# Side-chain swaps in a minibinder against LptA

The target is the lipopolysaccharide export system protein LptA from Halioglobus sp.

Target sequence: MKSLAATLVLSMSFAATLAQALPGDRDKPMRITADKAERDDVNGVTIYRGNVVAIQGTLKLESEKLTIYVIDDQANKIVAEGNPAKMQQRPELDKAMVFARASVITYYRSEERVHLQTDGYVEQDGSVVNGDSIDYFIEKQLTKATSDPNRKDDRVVVVIPPSELKEEKNSGATESE

Starting binder sequence: GLEEAIEIGRRFVEKIIREERAAGERFEVEDIRIIPVKGRNGEDEARVLLFLRNLDTNKKTFYLIRVTPDSEALLDSN

In silico complex, binder last:
Amino acid sequence: MKSLAATLVLSMSFAATLAQALPGDRDKPMRITADKAERDDVNGVTIYRGNVVAIQGTLKLESEKLTIYVIDDQANKIVAEGNPAKMQQRPELDKAMVFARASVITYYRSEERVHLQTDGYVEQDGSVVNGDSIDYFIEKQLTKATSDPNRKDDRVVVVIPPSELKEEKNSGATESE
Amino acid sequence: GLEEAIEIGRRFVEKIIREERAAGERFEVEDIRIIPVKGRNGEDEARVLLFLRNLDTNKKTFYLIRVTPDSEALLDSN
Repeated sequence: MKSLAATLVLSMSFAATLAQALPGDRDKPMRITADKAERDDVNGVTIYRGNVVAIQGTLKLESEKLTIYVIDDQANKIVAEGNPAKMQQRPELDKAMVFARASVITYYRSEERVHLQTDGYVEQDGSVVNGDSIDYFIEKQLTKATSDPNRKDDRVVVVIPPSELKEEKNSGATESE
Repeated sequence: GLEEAIEIGRRFVEKIIREERAAGERFEVEDIRIIPVKGRNGEDEARVLLFLRNLDTNKKTFYLIRVTPDSEALLDSN
């Protein structure tokens, strides 16, 4: 009955955890435009080709080819291929838009995870991550990038805006372990 | 508060390291940075940077996490 700590947790649970699991992009209809579409009901695959644009709430994917994999009557995986394929998405109303691009973008809807393969780029609030393999976890606000040392130019590059590093003067230096 | 966001950031670092070890990964922690910032609405936020190097493959892995006090619920979820 004393639910103030539970109210903070329950407010985070009722009013949301981060992302607020309430009607977000994944619960909205996805609208796709393309030059051509092909459907393979046997394998649960729909392929869109040519000037493809897919919009679901704030999520926008742009590519030359888009493949939607349907498992158990739900679009479970969406693969965008382009030169580059592009994505943008607002993780929450009070968060900045995330912009991403890569040769291949795979959106795993049930995980709210975006994988960027080959020349990957993710930007939010001026912070930039480049890498050949990047995972972006929408709900967790987490970016994971991996480099392959056998490719000499395959490096993770991170840019953090100067205003975040120095506007608070001396504030960014203290809590490293 | 900001101190709370920083502490939650430390807990995220510990969780990630634990999960990587549980997955059987052998790695060196090359750097950890927890950078206090103000979010878009003036909220207290920490930017967590975690740099790992796999000892078997030499692959480098980088994590960037945006943490607020509200992020604590994500530590308890799988």

Nothing here has been tested at the bench: every structure and every effect on binding is a model's prediction.

## 1. Positions 40 and 70

The first round changes the binder's arginine 40 to glutamine and aspartate 70 to glutamate. Judged against the reference, the best design so far and here the starting binder, the pair confers little change in predicted binding, so neither swap is kept.

In the binder's first strand, Arg40 rests against target Lys95 and Ala96, close to the like charge of target Arg90. Gln40 removes that charge and hydrogen-bonds to the backbone of Ala96, but gives up Lys95, perhaps an even trade. Position 70, in the binder's second helix, has no lasting target contact with either acid.

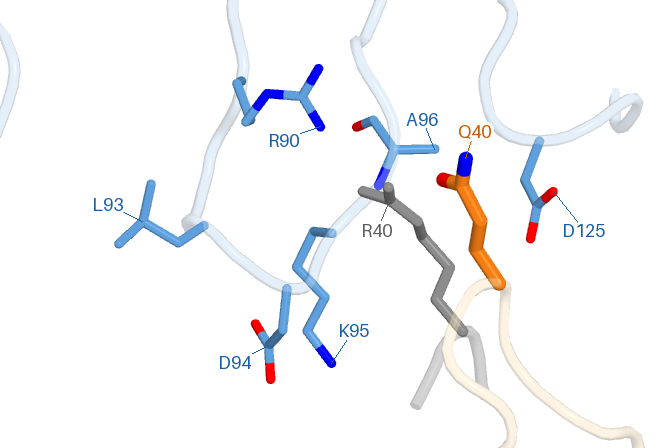
Arginine 40 to glutamine near target Arg90, Lys95 and Ala96, with the old side chain gray, the new one orange and target residues blue. Throughout, dashed lines are the polar contacts of just the one model drawn; the text follows the consensus of the predictions, so the two can differ.

## 2. Positions 62 and 64

Changing phenylalanine 62 to methionine and leucine 64 to tyrosine is thought to leave this binder better able to bind the target. This variant becomes the reference.

Both positions lie in the binder's third strand, which pairs backbone to backbone with the target, here at Ala145 and Thr143. Met62 covers target Val129, Val156 and Val158, as phenylalanine did. Leu64 offered only its backbone, whereas Tyr64 adds a hydrogen bond to target Ser127 and lies against Ser127, Val129, Val158 and Ile160. A ring with a hydroxyl suits such a greasy patch with a polar rim. However, the binder also shifts on the target, and this round cannot divide the credit between the swaps.

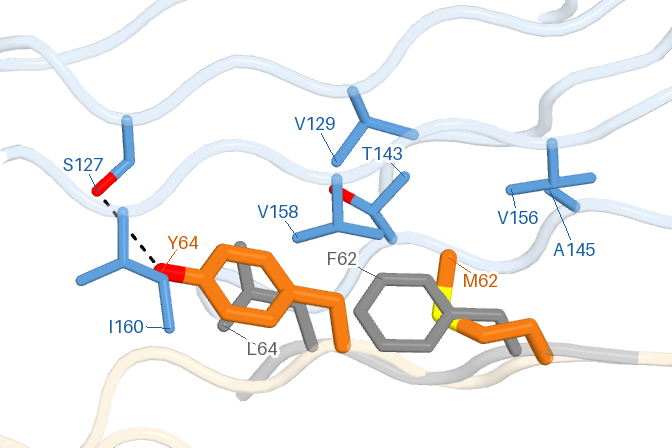
Phenylalanine 62 to methionine and leucine 64 to tyrosine, with target Ser127, Val129, Val156, Val158 and Ile160.

## 3. Position 70

The aspartate 70 to lysine variant is set against the reference, and its predicted binding is about the same. Aspartate stays.

In the current pose, the binder's Asp70 forms a salt bridge with target Lys95. Lys70 loses it and only grazes target Asp94. Since even a charge reversal is tolerated, the bridge probably contributes little, as is common where water competes for charged groups.

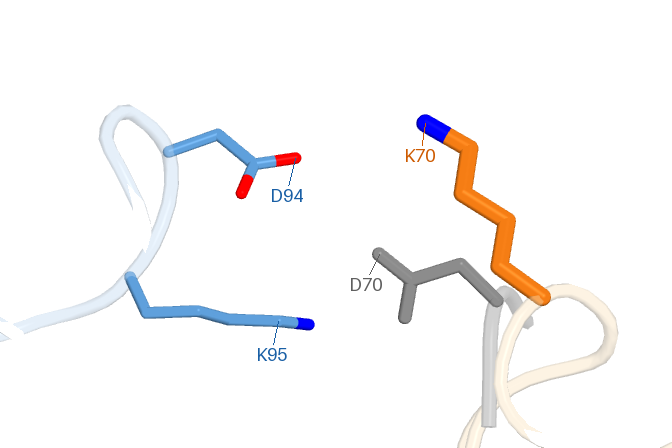
Aspartate 70 to lysine, beside target Asp94 and Lys95.

## 4. Position 70 again

The aspartate 70 to glutamate variant is built from the reference. Toward the target, it is predicted to be neither clearly stronger nor weaker, and the reference stands.

Glutamate keeps the negative charge on a longer arm, yet it holds neither the bridge to target Lys95 nor any other steady contact. This too suggests that the bridge is dispensable.

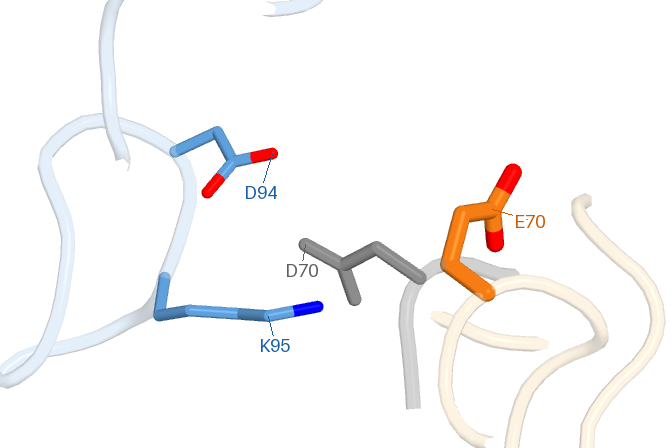
Aspartate 70 to glutamate, beside target Asp94 and Lys95.

## 5. Position 64

Judged against the reference, tyrosine 64 to methionine confers diminished predicted binding. Tyrosine is retained.

The binder's Met64 keeps the backbone bond to target Thr143 and still meets target Val129, but loses Val158, Ile160 and the hydrogen bond to Ser127. With the position now tested alone, we can infer that hydrophobicity is not enough: like leucine, methionine lacks tyrosine's broad ring and hydroxyl.

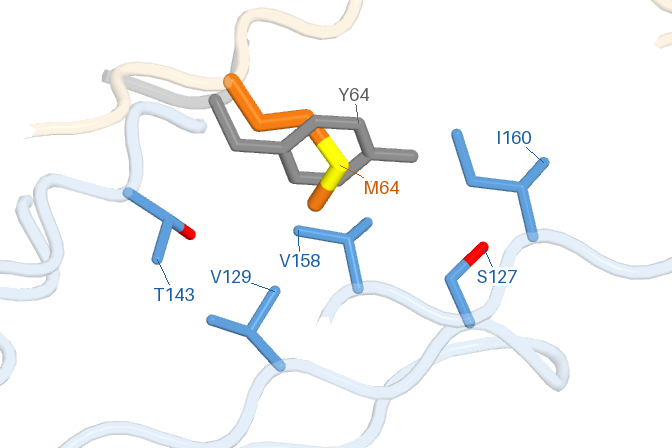
Tyrosine 64 to methionine, with target Ser127, Val129, Thr143, Val158 and Ile160.

## 6. Position 66

The arginine 66 to proline variant is expected to be better able to bind the target, and it becomes the reference.

In the binder's third strand, Arg66 hydrogen-bonds to target Gln124 and Ser127, forms salt bridges with target Asp125 and Glu164, and pairs with the backbone of target Gln141. Pro66 gives all this up and merely brushes Gln124 and Gln141, while the binder's Tyr64 trades packing on target Ser127 for Thr143. These contacts do not explain the gain. Proline may stiffen the backbone in a useful shape, but that is conjecture.

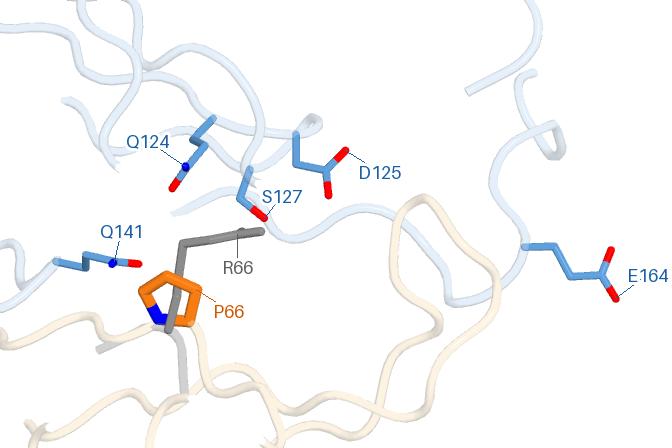
Arginine 66 to proline, with target Gln124, Asp125, Ser127, Gln141 and Glu164.

## 7. Position 62

Set against the reference, the methionine 62 to valine variant shows much the same modelled binding. Methionine stays.

The binder's shorter Val62 keeps the backbone bond to target Ala145 and the contact with target Val156, but no longer reaches Val129 or Val158. Valine's liking for strands may offset the lost packing, or full coverage of this patch from position 62 may be unnecessary.

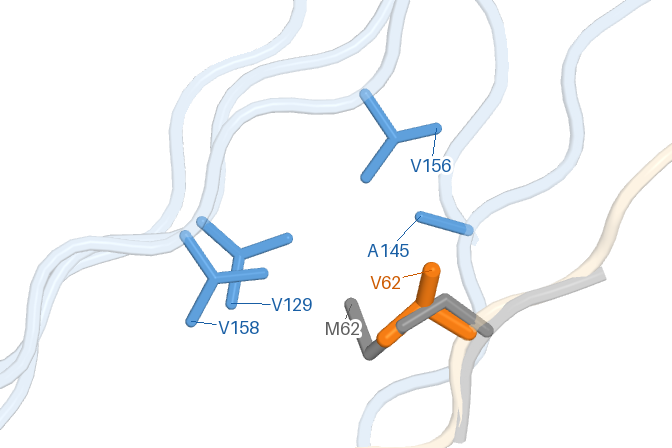
Methionine 62 to valine, with target Val129, Ala145, Val156 and Val158.

## 8. Position 60

The lysine 60 to histidine variant, built from the reference, is predicted to be the weaker binder and is set aside.

This residue of the binder's third strand bonds through its backbone to target Ser147. His60 preserves that bond and even adds packing against target Pro149, so the contacts leave the loss unexplained. An added contact does not guarantee a better design.

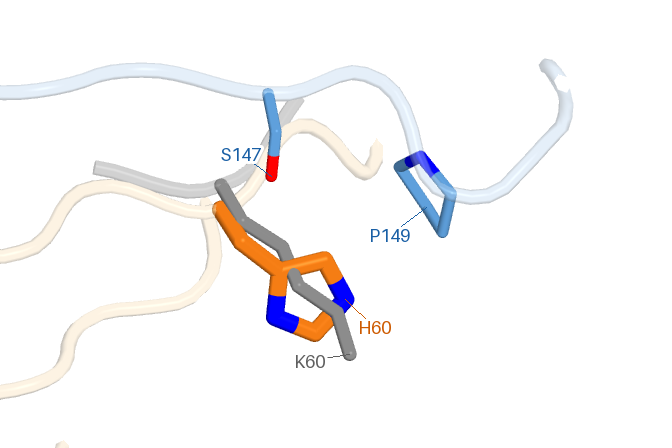
Lysine 60 to histidine, beside target Ser147 and Pro149.

## 9. Position 40

Judged against the reference, arginine 40 to tyrosine confers improved predicted binding. This variant is the new reference.

The binder's Arg40 lies against target Ala96 and Asp125, with its charge near target Arg90. Tyr40 turns that repulsion into a hydrogen bond with Arg90, packs along the target loop at Asp94, Lys95 and Ala96, and bonds through its backbone to Asp125. The binder's Arg47 also gains hydrogen bonds to target Ser127 and the Asp125 backbone. Glutamine removed the charge in round 1 without evident benefit, albeit beside another swap, so the ring and hydroxyl probably supply more than charge relief.

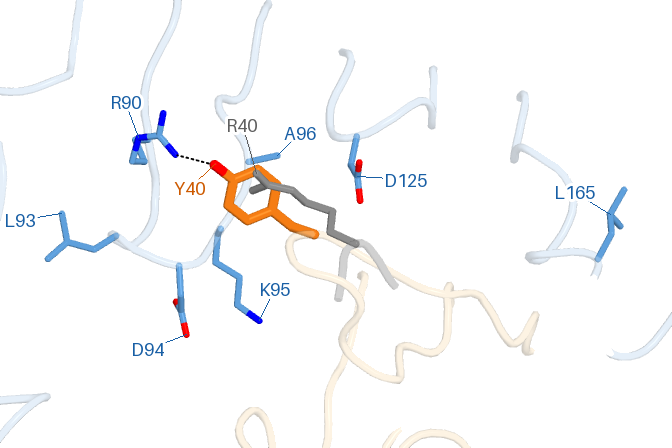
Arginine 40 to tyrosine, with target Arg90, Asp94, Lys95, Ala96 and Asp125.

## 10. Position 49

Changing leucine 49 to glutamate is thought to leave this binder less able to bind the target. Leucine is kept.

From the binder's second strand, Leu49 packs against target Val158. Glu49 hardly reaches Val158 or Ile160, the pose moves, and the binder's Ile35 and Tyr64 both lose target Ile160. A carboxylate prefers water to a hydrophobic surface, which likely explains why the surrounding packing loosens.

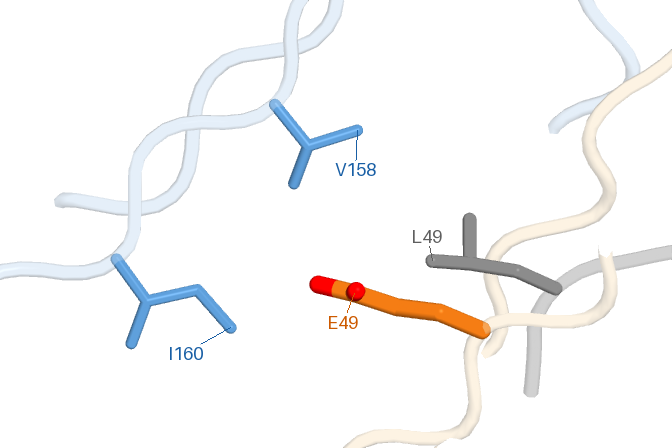
Leucine 49 to glutamate, beside target Val158 and Ile160.

## 11. Positions 40 and 58

A variant combining tyrosine 40 to lysine with asparagine 58 to tryptophan is set against the reference, and its predicted binding is far inferior. Both swaps are dropped.

The binder's Lys40 holds none of tyrosine's contacts with target Arg90, Asp94 to Ala96, or Asp125, and the pose shifts. In the binder's third strand, Trp58 only skims target Pro149, as asparagine did. Losing the loop contacts while restoring a positive charge is a plausible cause, but the bulky tryptophan may share the blame.

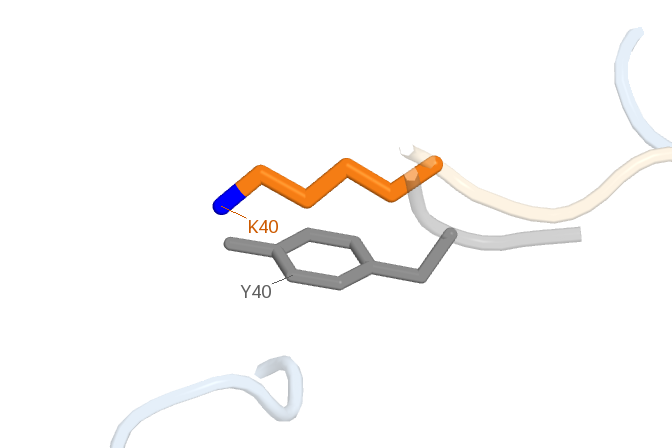
Tyrosine 40 to lysine, with the old binder laid onto the new pose and no target residue near enough to draw.

## 12. Positions 38 and 40

The next variant built from the reference carries lysine 38 to arginine and tyrosine 40 to valine. It is predicted to be the weaker binder, so the reference holds.

In the binder's first strand, Lys38 grazes target Glu164, and Arg38 makes similarly faint contact with target Ser163, Lys166 and Lys169. Val40 packs only against target Asp125, giving up Arg90 and the loop from Asp94 to Ala96. The larger contact change is at position 40, though the two swaps are not separated.

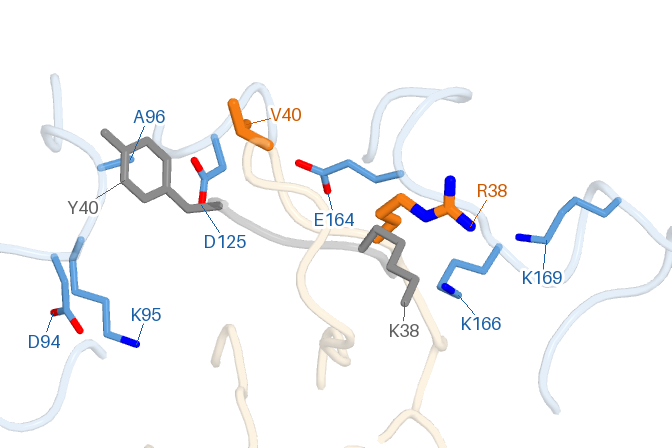
Lysine 38 to arginine and tyrosine 40 to valine, with target Asp94, Lys95, Ala96, Asp125, Glu164, Lys166 and Lys169.

## 13. Position 47

Judged against the reference, arginine 47 to lysine confers no clear change in predicted binding. Arginine remains.

In the binder's second strand, Arg47 forms a salt bridge and a hydrogen bond with target Asp125. Lys47 loses both but preserves the hydrogen bond to target Ser127 and the packing on Ile160. Either long, basic side chain seems adequate, suggesting that its Asp125 contacts are optional.

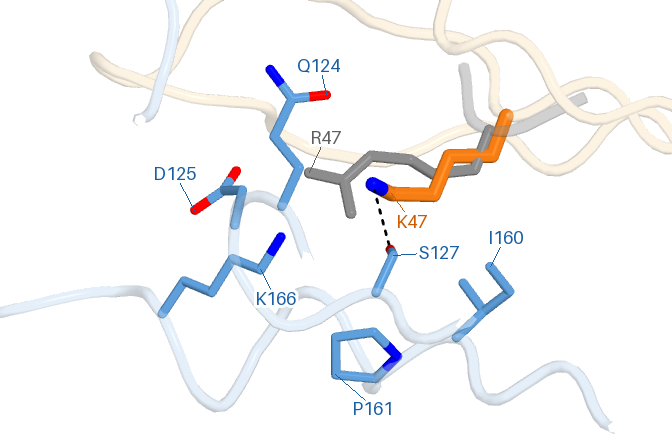
Arginine 47 to lysine, with target Asp125, Ser127 and Ile160.

## 14. Position 65

The isoleucine 65 to proline variant is expected to be far less able to bind the target, and it is discarded.

The binder's Ile65 packs against target Gln141 and Leu142. Pro65 keeps only Leu142, and the binder's neighbouring Tyr64 loses target Ile160. These changes look modest for so large a drop. Proline lacks an amide hydrogen and restricts the backbone, so it may distort the pairing strand here, even though it is favored one residue along.

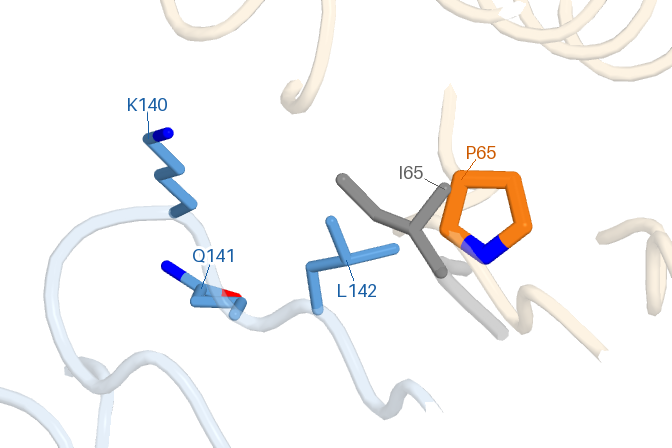
Isoleucine 65 to proline, with target Lys140, Gln141 and Leu142.

## 15. Positions 37 and 64

With valine 37 to phenylalanine and tyrosine 64 to valine, modelled binding is far inferior to that of the reference. Neither swap is carried forward.

In the binder's first strand, Phe37 packs against target Pro161, which valine scarcely reached. Val64 retains just the backbone bond to target Thr143, losing the hydrogen bond to Ser127 and the packing on Ser127, Thr143 and Ile160. Round 5 makes the missing tyrosine the likelier cause, although the effect of Phe37 alone is unknown.

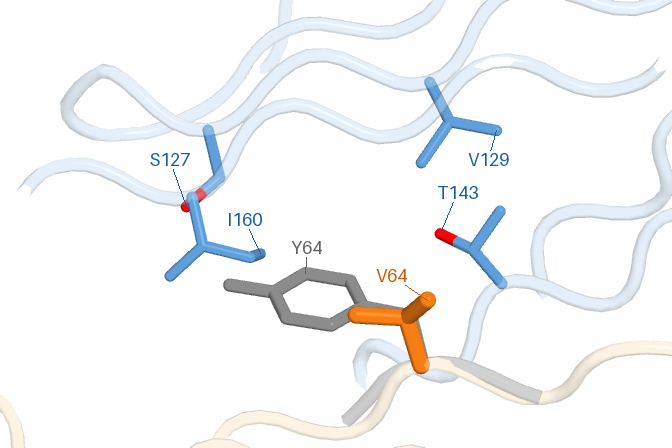
Tyrosine 64 to valine, with target Ser127, Val129, Thr143 and Ile160.

## 16. Position 40

The tyrosine 40 to leucine variant is built from the reference. Toward the target, it is the weaker binder in the prediction, so tyrosine stays.

Like valine, the binder's Leu40 packs only against target Asp125. The Arg90 hydrogen bond and the packing on target Asp94 to Ala96 vanish, and the binder's Arg47 loses its hydrogen bonds to target Ser127 and the Asp125 backbone. This lone swap suggests that the site needs tyrosine's reach and polar tip, which an aliphatic side chain cannot supply.

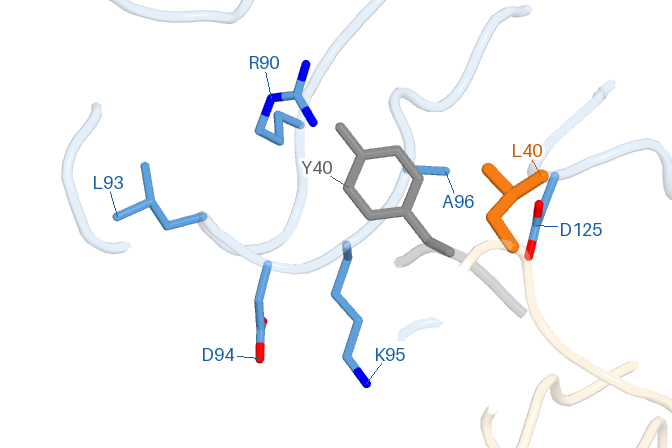
Tyrosine 40 to leucine, with target Arg90, Asp94, Lys95, Ala96 and Asp125.

## 17. Positions 38 and 64

Judged against the reference, lysine 38 to arginine together with tyrosine 64 to valine confers greatly diminished predicted binding. The pair is rejected.

The binder's Arg38 gains hydrogen bonds to the backbone of target Ser163 and Glu164. Val64 keeps its backbone bond to target Thr143 and meets Val129, but loses Ser127 and Ile160 as the binder shifts. Both variants containing Val64 fall steeply with different companions, which points toward position 64 without isolating it.

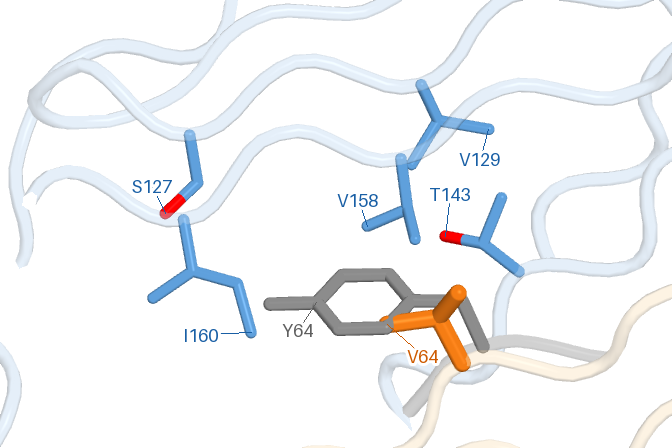
Tyrosine 64 to valine, with target Ser127, Val129, Thr143, Val158 and Ile160.

## 18. Position 60

Changing lysine 60 to glycine is thought to leave this binder less able to bind the target. Lysine is retained.

The binder's Gly60 still pairs with the backbone of target Ser147, but its neighbour Thr61 loses a hydrogen bond to target Thr146. Glycine may loosen the strand, yet that cannot account for histidine's similar outcome. Lysine may contribute something, perhaps through its charge, that the direct contacts do not reveal.

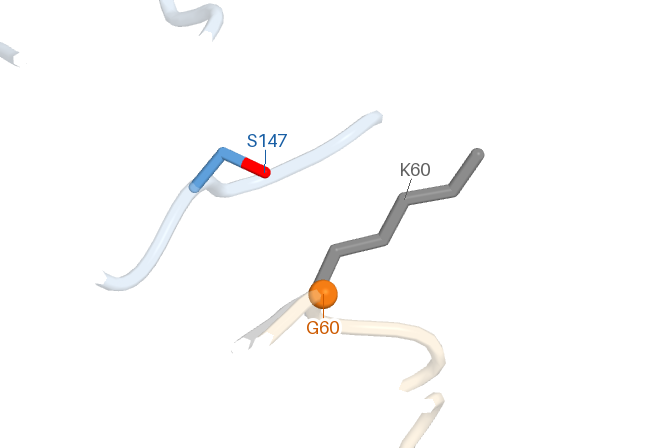
Lysine 60 to glycine, beside target Ser147.

## The final design

The best design overall is the reference from round 9. It carries arginine 40 to tyrosine, phenylalanine 62 to methionine, leucine 64 to tyrosine and arginine 66 to proline. It is predicted to bind far better than the starting binder, with a confidently modelled interface.

Final binder sequence: GLEEAIEIGRRFVEKIIREERAAGERFEVEDIRIIPVKGYNGEDEARVLLFLRNLDTNKKTMYYIPVTPDSEALLDSN

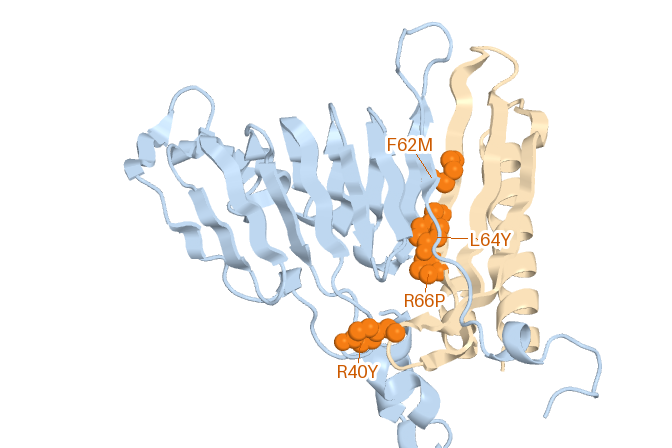
The whole final complex, with the target pale blue, the binder pale orange and the side chains that differ from the start as orange spheres.

## What this target wants from a binder

The predictions favor a binder strand that pairs with the target backbone at Thr143, Ala145 and Ser147, through binder positions 64, 62 and 60. Along it, they favor tyrosine at 64 to reach target Ser127 and Ile160, a hydrophobic residue such as methionine or valine at 62, and isoleucine at 65 against target Gln141 and Leu142. Lysine at 60 and proline at 66 are also preferred, for reasons the contacts leave open.

Beyond that strand, the predictions favor tyrosine at binder position 40, spanning target Arg90 and the loop from Asp94 to Ala96, and leucine at 49 against target Val158. Binder position 47 accepts arginine or lysine, and position 70 tolerates either charge.

They disfavor trading either Tyr40 or Tyr64 for an aliphatic side chain, an acid at binder position 49, proline at 65, and histidine or glycine at 60. Overall, the predictions favor intact strand pairing, hydrophobic packing and well-placed tyrosines, while several of the salt bridges appear expendable.